A tryptophan sits near the middle of this site, a broad, flat aromatic side chain on a helix, and much of what follows happens around it. The target was a sterol-binding protein from Actinomycetota, and the binder was a small helical protein made for this surface. Structures and outcomes alike were computed: a structure prediction model scored each interface, the scores were compared, and nothing was measured.

Target sequence: MASVQQCEQALTALAEKLAAVDPELRARYVVTRTLACRVPDLDVVFLATLNDEGIEELRRTDGKDTDGAQVRLSAASDDLLALVEGELSAPMAWATGRLKVQASPLDLLKLRALL
Starting binder: SSEEEEKIRRRRKKRLKEALKKAKKIAKLAEKSDSPEGELVKEGFEFLKELLEALEEGGEDPSEEAIEFAEELADDVQELLDEIEEEEQ

The two are predicted to dock like this:
């Protein structure tokens, strides 16, 4: 079980990767979307906004407030770290129920194309 | 597992393979498109291909939610192909 700080740091690193992507690539695919990532074993939700600048306004909230987010993800703390570090394949995690996604498939494909 | 569980697993694998077959055909038809839509069609095919490969290598059974997502993805790439073809008219 990873800590809340480890998960927040991993998501911050992912946001920094997206900010480093060529701005033309970000503009090509990105429509503004609200994001939520639920980490059930820690009972927290990370919220953010995806836009043409990348992932912004990353913040943590208590509980299960994901109903307003347009892209909703859920993974246990260890799986979240493994996904961000590239040790766990997102399609594999999705196929086995380790990653749950509530998003349009096009939004998921756009994110995949940028990362 | 029971005989009913095995039938459900077979149906899910069949549904995934049909979604992949659809996405593969669409990606081939969009092969020469350089548009953002054409690139997303290709990404959609690659996602489903990786999903099927992961399931076969890991021996894991997909959830119903994963299969429904795969089927929706295949439909979405069909819509992208339709948009590409309308622009070519």
């Amino acid at each position: 079980m990873a800590s809340v700080q480890q998960c927040e740091q991993a998501l911050t690193a992912l946001a920094e990767k997206l900010a480093a992507v060529d701005p033309e690539l970000r503009a090509r695919y990105v429509v503004t979307r609200t994001l939520a990532c639920r980490v059930p074993d820690l009972d927290v939700v990370f919220l953010a906004t995806l836009n043409d600048e990348g992932i912004e306004e990353l913040r943590r909230t208590d509980g299960k407030d994901t109903d307003g987010a347009q892209v909703r993800l859920s993974a246990a703390s260890d799986d979240l770290l493994a996904l961000v570090e590239g040790e766990l394949s997102a399609p594999m995690a999705w196929a086995t129920g380790r990653l749950k996604v509530q998003a349009s498939p096009l939004d998921l494909l756009k994110l995949r194309a940028l990362l | 597992s029971s005989e009913e569980e095995e039938k459900i697993r077979r149906r899910r694998k069949k549904r995934l393979k049909e979604a992949l077959k659809k996405a593969k055909k669409i990606a081939k038809l969009a092969e020469k498109s350089d548009s953002p839509e054409g690139e997303l069609v290709k990404e959609g095919f690659e996602f489903l291909k990786e999903l099927l490969e992961a399931l076969e290598e890991g021996g894991e059974d997909p959830s119903e939610e994963a299969i429904e997502f795969a089927e929706e993805l295949a439909d979405d790439v069909q819509e992208l192909l339709d948009e590409i073809e309308e622009e070519e008219q």

The tryptophan was the target's Trp94. Around it lay Pro91, Met92 and Ala95 on the same stretch, and the greasy Leu106, Leu108 and Leu109 on the next helix. Two arginines, Arg28 and Arg112, brought positive charge, and the loop at Ala103 and Ser104 offered exposed backbone.

The binder met this surface with its second and third helices. On helix 2, Leu40, Phe47 and Leu51 covered greasy ground, while Glu39 paired with Arg28, and Glu43 and Glu50 with Arg112. On helix 3, Ala66 and Phe69 lay against Trp94, and Leu73 reached Pro105 and Leu109. This was the first template, and each trial was compared with the best design up to that point.

Trial 1 was G58K, near the end of helix 2. Variant G58K, scored against the target: no change in affinity was predicted, and the template stayed. Gly58 had made no steady contact. Lys58 rested against the target's Met92, probably a marginal gain, since a charged side chain finds little to pair with on methionine.

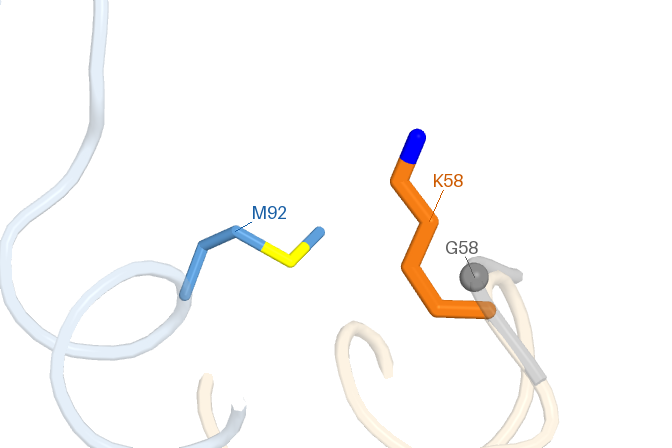
Close-up of G58K, with the old side chain in gray, the new one in orange and the target's Met92 in blue. Each close-up shows one of several predicted models, with close polar atoms joined by dashes; some don't hold up in repeat predictions, and the text doesn't count them.

Trial 2 joined E43I on helix 2 with F69Y on helix 3. If both substitutions were made, the binder was expected to bind the target worse, so the template stayed. Glu43 had held a salt bridge to the target's Arg112; Ile43 still touched Arg112 and Ala113 but had no charge to offer. Tyr69 kept Phe69's neighbors and added side-chain hydrogen bonds to the backbone of Ala103 and Ser104. The lost salt bridge may have outweighed those bonds, though the pair was not separated.

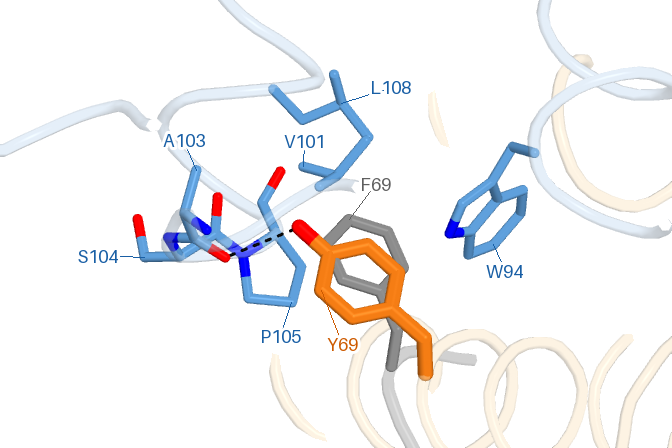
Close-up of F69Y, with the target's Trp94, Val101, Ala103, Ser104, Pro105 and Leu108.

Trial 3 paired L40S, early in helix 2, with D61E in the loop after it. Judged against the template, the double variant's predicted hold on the target was much looser, and the template stayed. Leu40 had covered the target's Tyr29, Leu109 and Lys110, whereas Asp61 had only grazed Ala95. Neither new side chain could be placed with confidence. Small, polar serine probably could not replace leucine's greasy cover.

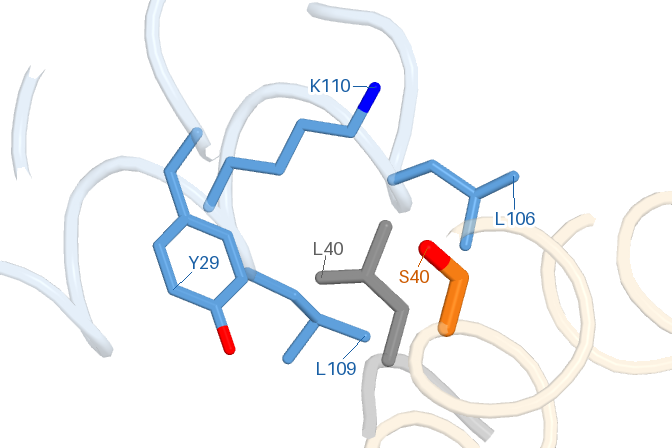
Close-up of L40S, with the target's Tyr29, Leu106, Leu109 and Lys110.

Trial 4 was E46Q, on helix 2. Introducing E46Q into the binder was predicted to keep its affinity for the target, and the template was unchanged. Glu46 had brushed the edge of the target's Arg112, and Gln46 did the same. With so slight a contact, losing the negative charge probably cost little.

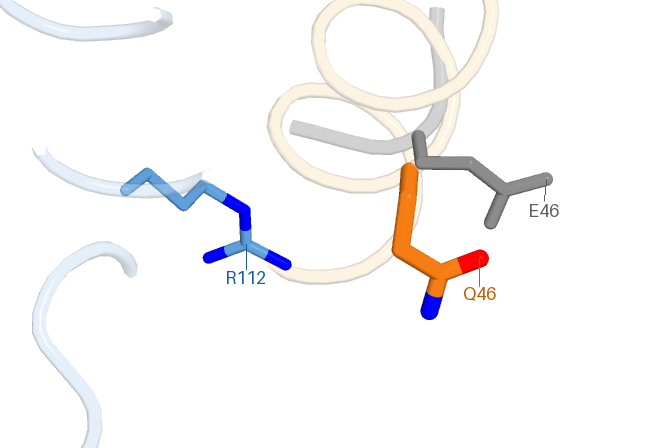
Close-up of E46Q, with the target's Arg112.

Trial 5 combined P62H, in the loop, with D76N, on helix 3. With both in place, the binder plausibly bound the target worse, by the model's estimate, and the template stayed. Pro62 had just touched the target's Ala95, and His62 found nothing steady. Asp76 had rested against Leu106, while Asn76 skimmed Pro105 and Leu106. Phe47 also lost Leu108, and Leu51 lost Trp94. The contacts showed this loosening but not which substitution caused it.

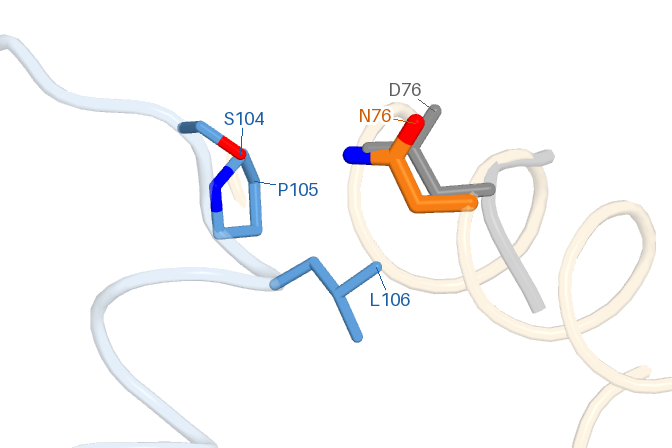
Close-up of D76N, with the target's Ser104, Pro105 and Leu106.

Trial 6 put L55K on helix 2 together with A66I on helix 3. The comment attached to the pair: predicted not to matter for binding. The template stayed. Leu55 had covered the target's Ala95, and Lys55 made no steady contact. Ile66, bulkier than Ala66, kept Trp94 and added Ala95. A greasy contact lost at one position and gained at the other may have balanced out.

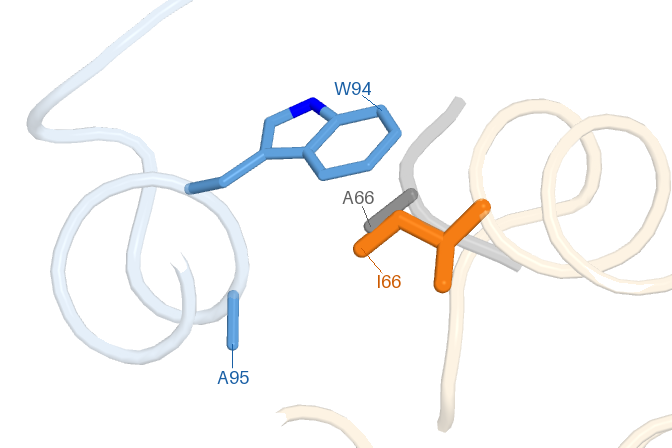
Close-up of A66I, with the target's Trp94 and Ala95.

Trial 7 set E60A, in the loop, beside E72W, on helix 3. Variant E60A with E72W, scored against the target: a loss in affinity was predicted, and the template stayed. Glu60 had touched the target's Thr96, and Ala60 did not reach it. Trp72 kept Pro105 and added Leu109, but the whole binder shifted. Pro36 left Arg28, Phe47 left Leu108 and Glu50 left Pro91, while Leu48, Leu51 and Leu55 found new neighbors. Bulky tryptophan may have forced the shift.

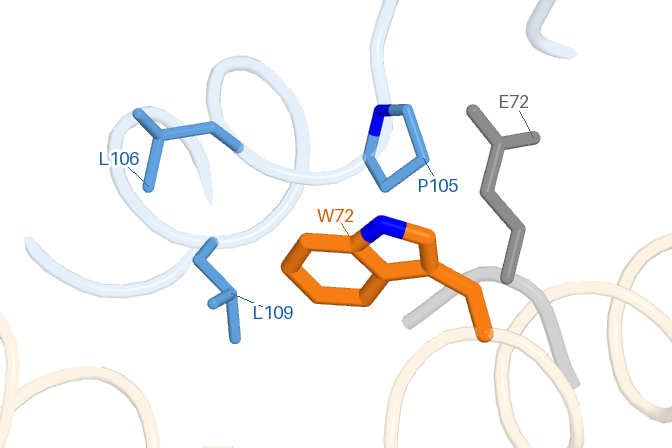
Close-up of E72W, with the target's Pro105, Leu106 and Leu109.

Trial 8 brought A66Q and F69Y together on helix 3. If both were made, the binder was expected to bind the target better, and this design became the template. Ala66 had only lain against the target's Trp94; Gln66 kept that contact and added a side-chain hydrogen bond to Trp94's backbone. Tyr69 stayed on Trp94, Pro105 and Leu108, and bonded to the backbone of Ala103 and Ser104. The new polar contacts are a likely reason, though the two substitutions arrived together.

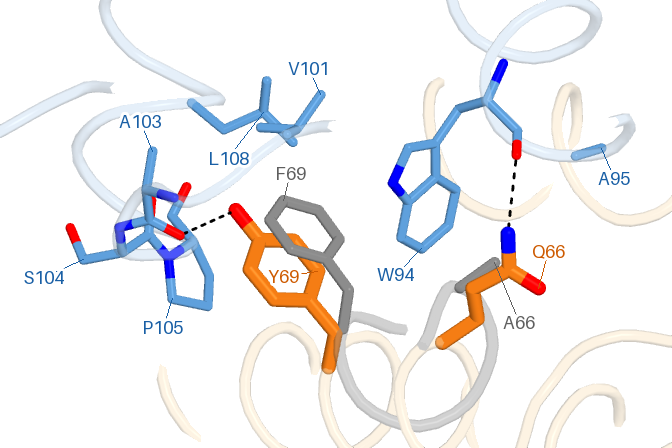
Close-up of F69Y and A66Q, with the target's Trp94, Ala95, Val101, Ala103, Ser104, Pro105 and Leu108.

Trial 9 joined E46Y and E50G on helix 2. Judged against the template, this variant's predicted hold on the target was far looser, and the template stayed. Glu50 had paired with the target's Arg112 and lain against Pro91; Gly50, with no side chain, only skimmed Pro91. Tyr46 made no steady contact. Glu43 lost its own salt bridge to Arg112 as well. Leaving that arginine unpaired was probably costly.

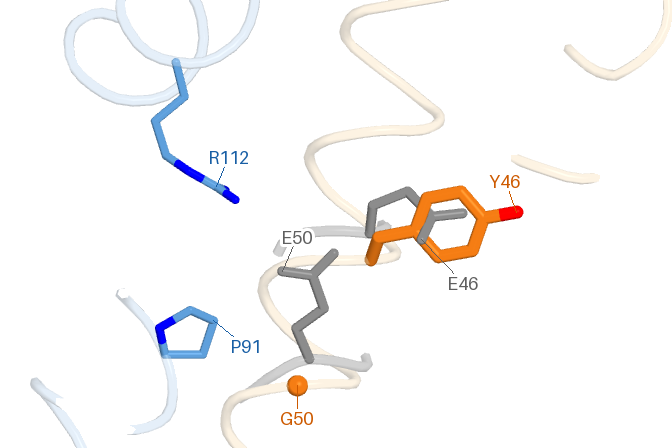
Close-up of E50G and E46Y, with the target's Pro91 and Arg112.

Trial 10 was L40I, on helix 2. Introducing L40I into the binder was predicted to keep its affinity for the target, so the template stayed. Ile40 covered the same Tyr29, Leu109 and Lys110 on the target as Leu40 had, although the backbone of Asp34 lost its hydrogen bond to Arg28. The two side chains are similar in size and equally greasy, which probably explains the tie.

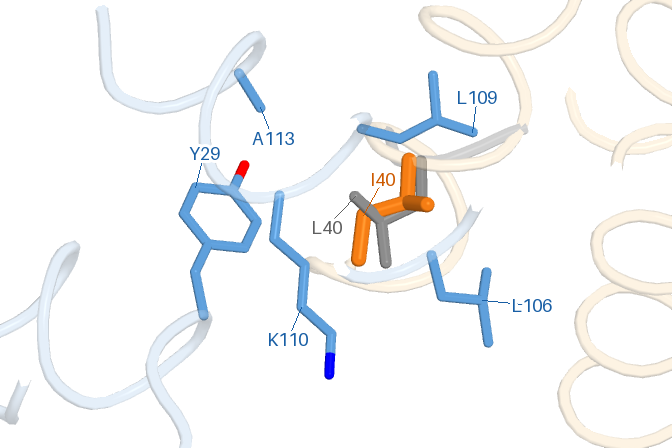
Close-up of L40I, with the target's Tyr29, Leu106, Leu109, Lys110 and Ala113.

Trial 11 was Q66P, on helix 3. With Q66P in place, the binder plausibly bound the target much worse, by the model's estimate, and the template stayed. Pro66 still lay against the target's Trp94, but Gln66's hydrogen bond to its backbone was gone. Tyr69 also lost its bond to Ser104, and Phe47 lost Leu108. Proline fits poorly within a helix, so it may have disturbed its surroundings too.

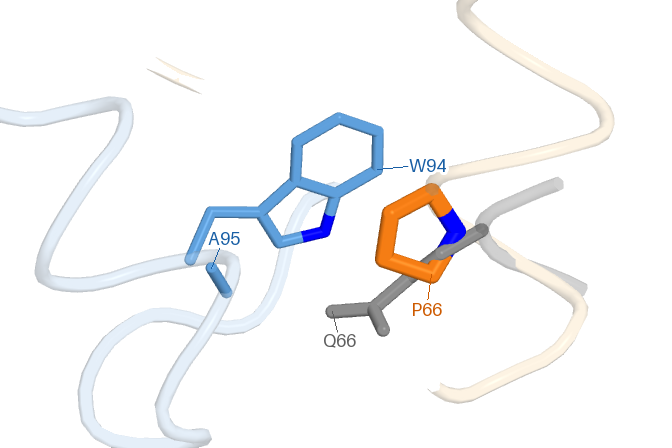
Close-up of Q66P, with the target's Trp94 and Ala95.

Trial 12 combined E50K, on helix 2, with E60I, in the loop. The comment attached to the pair: predicted not to matter for binding. The template stayed. Lys50 still touched the target's Pro91 but lost the salt bridge to Arg112, as two positive charges repel. Ile60 kept Glu60's contact with Thr96. A gain from the greasier loop residue may have hidden a cost at position 50, but the pair could not settle that.

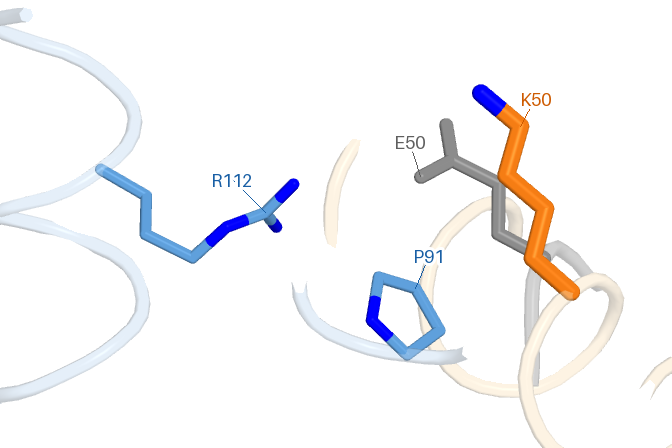
Close-up of E50K, with the target's Pro91 and Arg112.

Trial 13 paired E43M with E46R, both on helix 2. Variant E43M with E46R, scored against the target: a large loss in affinity was predicted, and the template stayed. Met43 still touched the target's Arg112 and Ala113, without Glu43's salt bridge. Arg46 found no steady contact where Glu46 had grazed Arg112. Removing negative charge and adding positive beside an arginine was probably unfavorable.

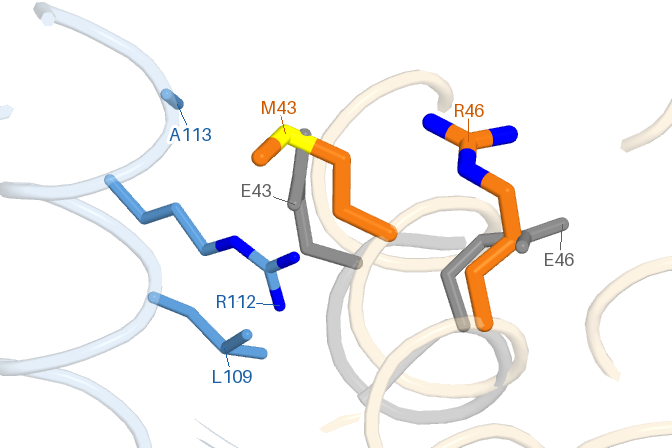
Close-up of E43M and E46R, with the target's Leu109, Arg112 and Ala113.

Trial 14 set A54E, on helix 2, beside V77F, on helix 3. If both were made, the binder was expected to bind the target worse, and the template stayed. Glu54 touched the target's Met92, as Ala54 had. Val77 had grazed Leu109, and Phe77 made no steady contact. Elsewhere, Glu43 lost its salt bridge to Arg112, and Phe47 exchanged Leu108 for Ala90. A charged residue against greasy methionine may have been a poor match, but the pair left this open.

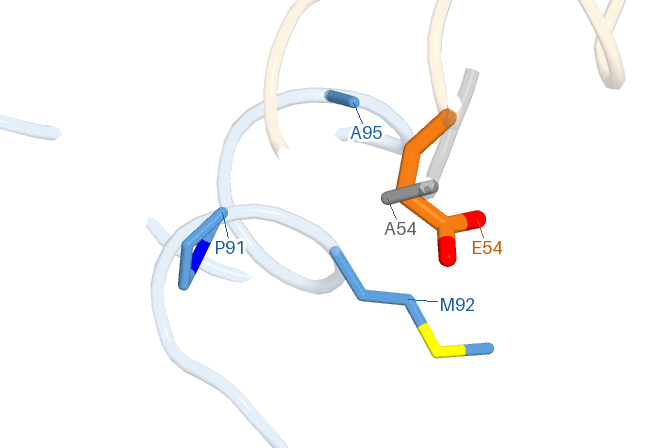
Close-up of A54E, with the target's Pro91, Met92 and Ala95.

Trial 15 joined E60F, in the loop, with Y69E, on helix 3. Judged against the template, the double variant's predicted hold on the target was far looser, and the template stayed. Phe60 moved from the target's Thr96 to Ala95. Glu69 kept only Trp94, giving up Ser104, Pro105, Leu108 and both backbone hydrogen bonds. Swapping a large aromatic for a charged side chain in a greasy pocket was probably the heavier blow.

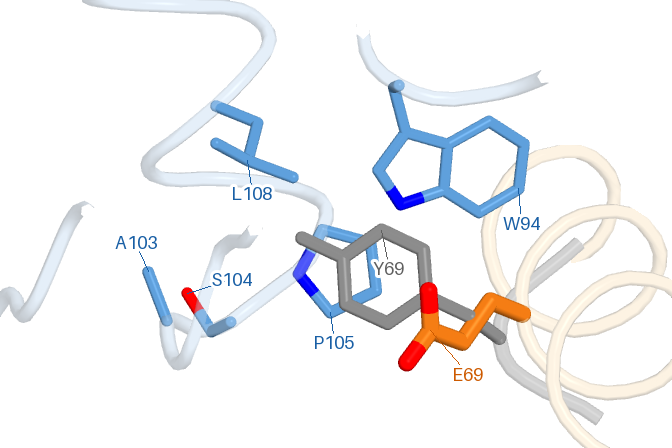
Close-up of Y69E, with the target's Trp94, Ala103, Ser104, Pro105 and Leu108.

Trial 16 put L51F on helix 2 with L73M on helix 3. Introducing both into the binder was predicted to raise its affinity for the target, and this design became the template. Phe51 rested on the target's Trp94 and Ala95, as Leu51 had, and Met73 kept Pro105 and Leu109. Phe47 also gained Ala90. Phenylalanine's aromatic ring may suit Trp94 better than leucine does, though L73M came with it.

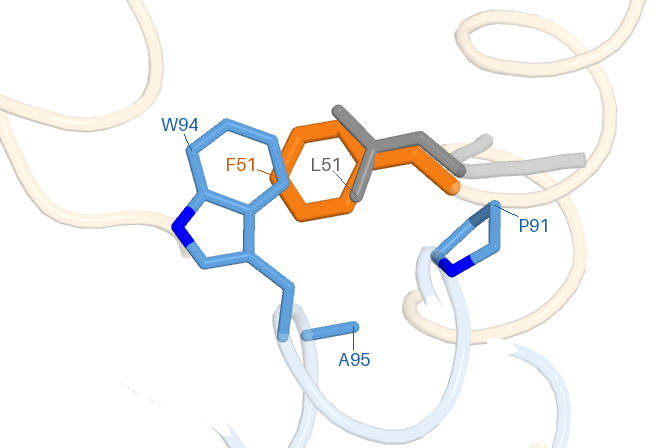
Close-up of L51F, with the target's Pro91, Trp94 and Ala95.

Trial 17 combined E50Q with F51L, neighbors on helix 2. With both in place, the binder plausibly bound the target worse, by the model's estimate, and the template stayed. Gln50 kept Pro91 but held the target's Arg112 by a hydrogen bond instead of a salt bridge. Leu51 kept Trp94 and Ala95, while Phe47 lost Ala90. Losing the charge, the ring or both could account for the result.

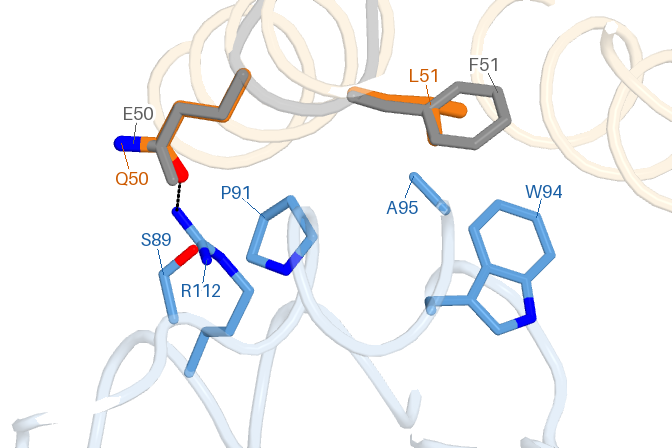
Close-up of F51L and E50Q, with the target's Ser89, Pro91, Trp94, Ala95 and Arg112.

Trial 18 brought together L40F, on helix 2, and Y69F, on helix 3. The comment attached to the pair: predicted to hurt binding badly. The template stayed. Phe40 kept the target's Tyr29 and Lys110 but exchanged Leu109 for Ala113. Phe69 kept Trp94, Pro105 and Leu108 but, without a hydroxyl, lost the hydrogen bonds to the backbone of Ala103 and Ser104. Those missing bonds probably contributed, alongside any misfit at position 40.

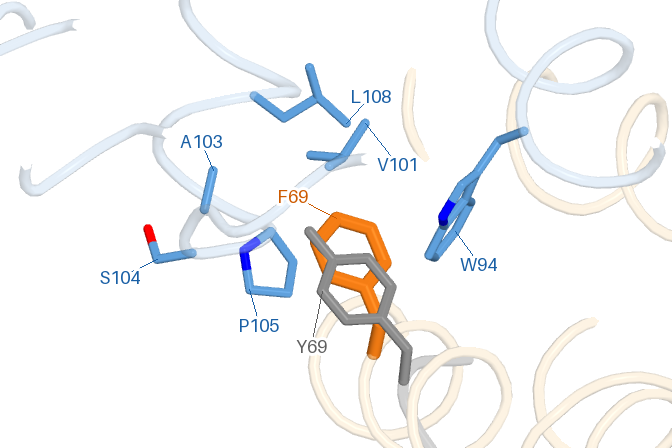
Close-up of Y69F, with the target's Trp94, Val101, Ala103, Ser104, Pro105 and Leu108.

Trial 19 was E60L, in the loop between the helices. Variant E60L, scored against the target: a gain in affinity was predicted, and the design became the template. Glu60 had by then only grazed the target's Ala95; Leu60 settled against Thr96. A greasy side chain probably suits this spot better than a charged one.

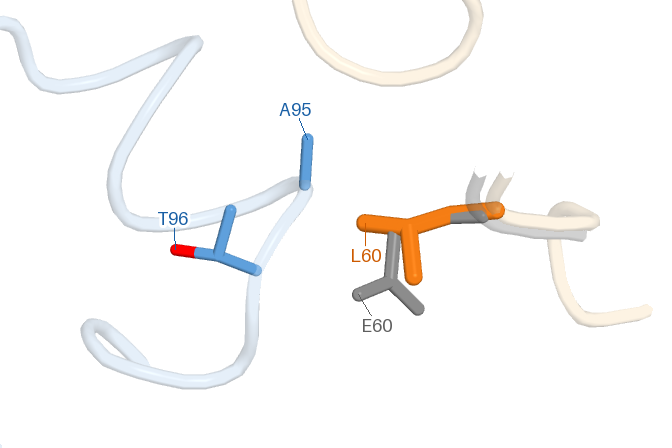
Close-up of E60L, with the target's Ala95 and Thr96.

That last design was the overall best, predicted to bind far better than the start. It carried L51F, E60L, A66Q, F69Y and L73M.

Final binder: SSEEEEKIRRRRKKRLKEALKKAKKIAKLAEKSDSPEGELVKEGFEFLKEFLEALEEGGLDPSEEQIEYAEEMADDVQELLDEIEEEEQ

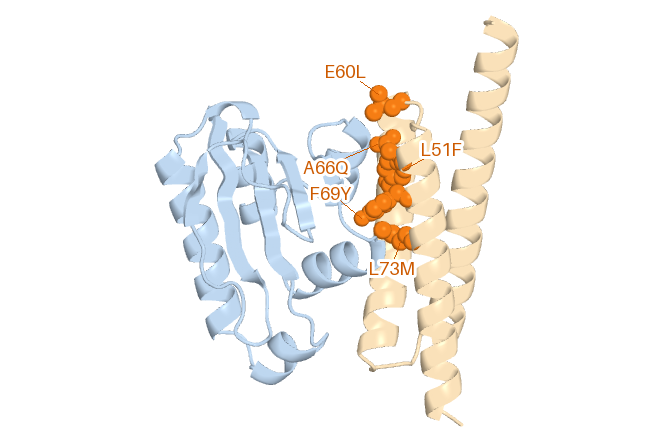
The whole final complex, with the target in pale blue, the binder in pale orange and the side chains that differ from the start as orange spheres.

So what did this target want from a binder? The predictions favored a greasy side chain at position 40, against the target's Tyr29 and Leu109. Leucine and isoleucine served equally well, while serine and phenylalanine appeared only in pairs that did much worse. They favored glutamate at 43 and 50, facing Arg112. Every pair that replaced Glu43 lost ground, as did those with glycine or glutamine at 50; lysine there came out level, but only beside E60I.

Around Trp94, the predictions favored an aromatic at 51 and tyrosine at 69, which could cover greasy surface and bond to the loop backbone together. Both cases rested on paired substitutions, and tyrosine at 69 did not rescue the pair that lost Glu43. At 66, glutamine looked useful, and proline, tested alone, was clearly to be avoided. At 60, leucine helped on its own. Phe47 stayed in greasy contact throughout but was never varied, so its importance remains an inference.

The things to avoid, then, were leaving Arg112 without a negative partner, placing charge in the greasy pocket beside Trp94, and breaking helix 3 where it meets that tryptophan. Positions 46 and 58 looked tolerant of the single substitutions tried there. All of this is what the model favored, and whether any of these designs really binds is still unknown.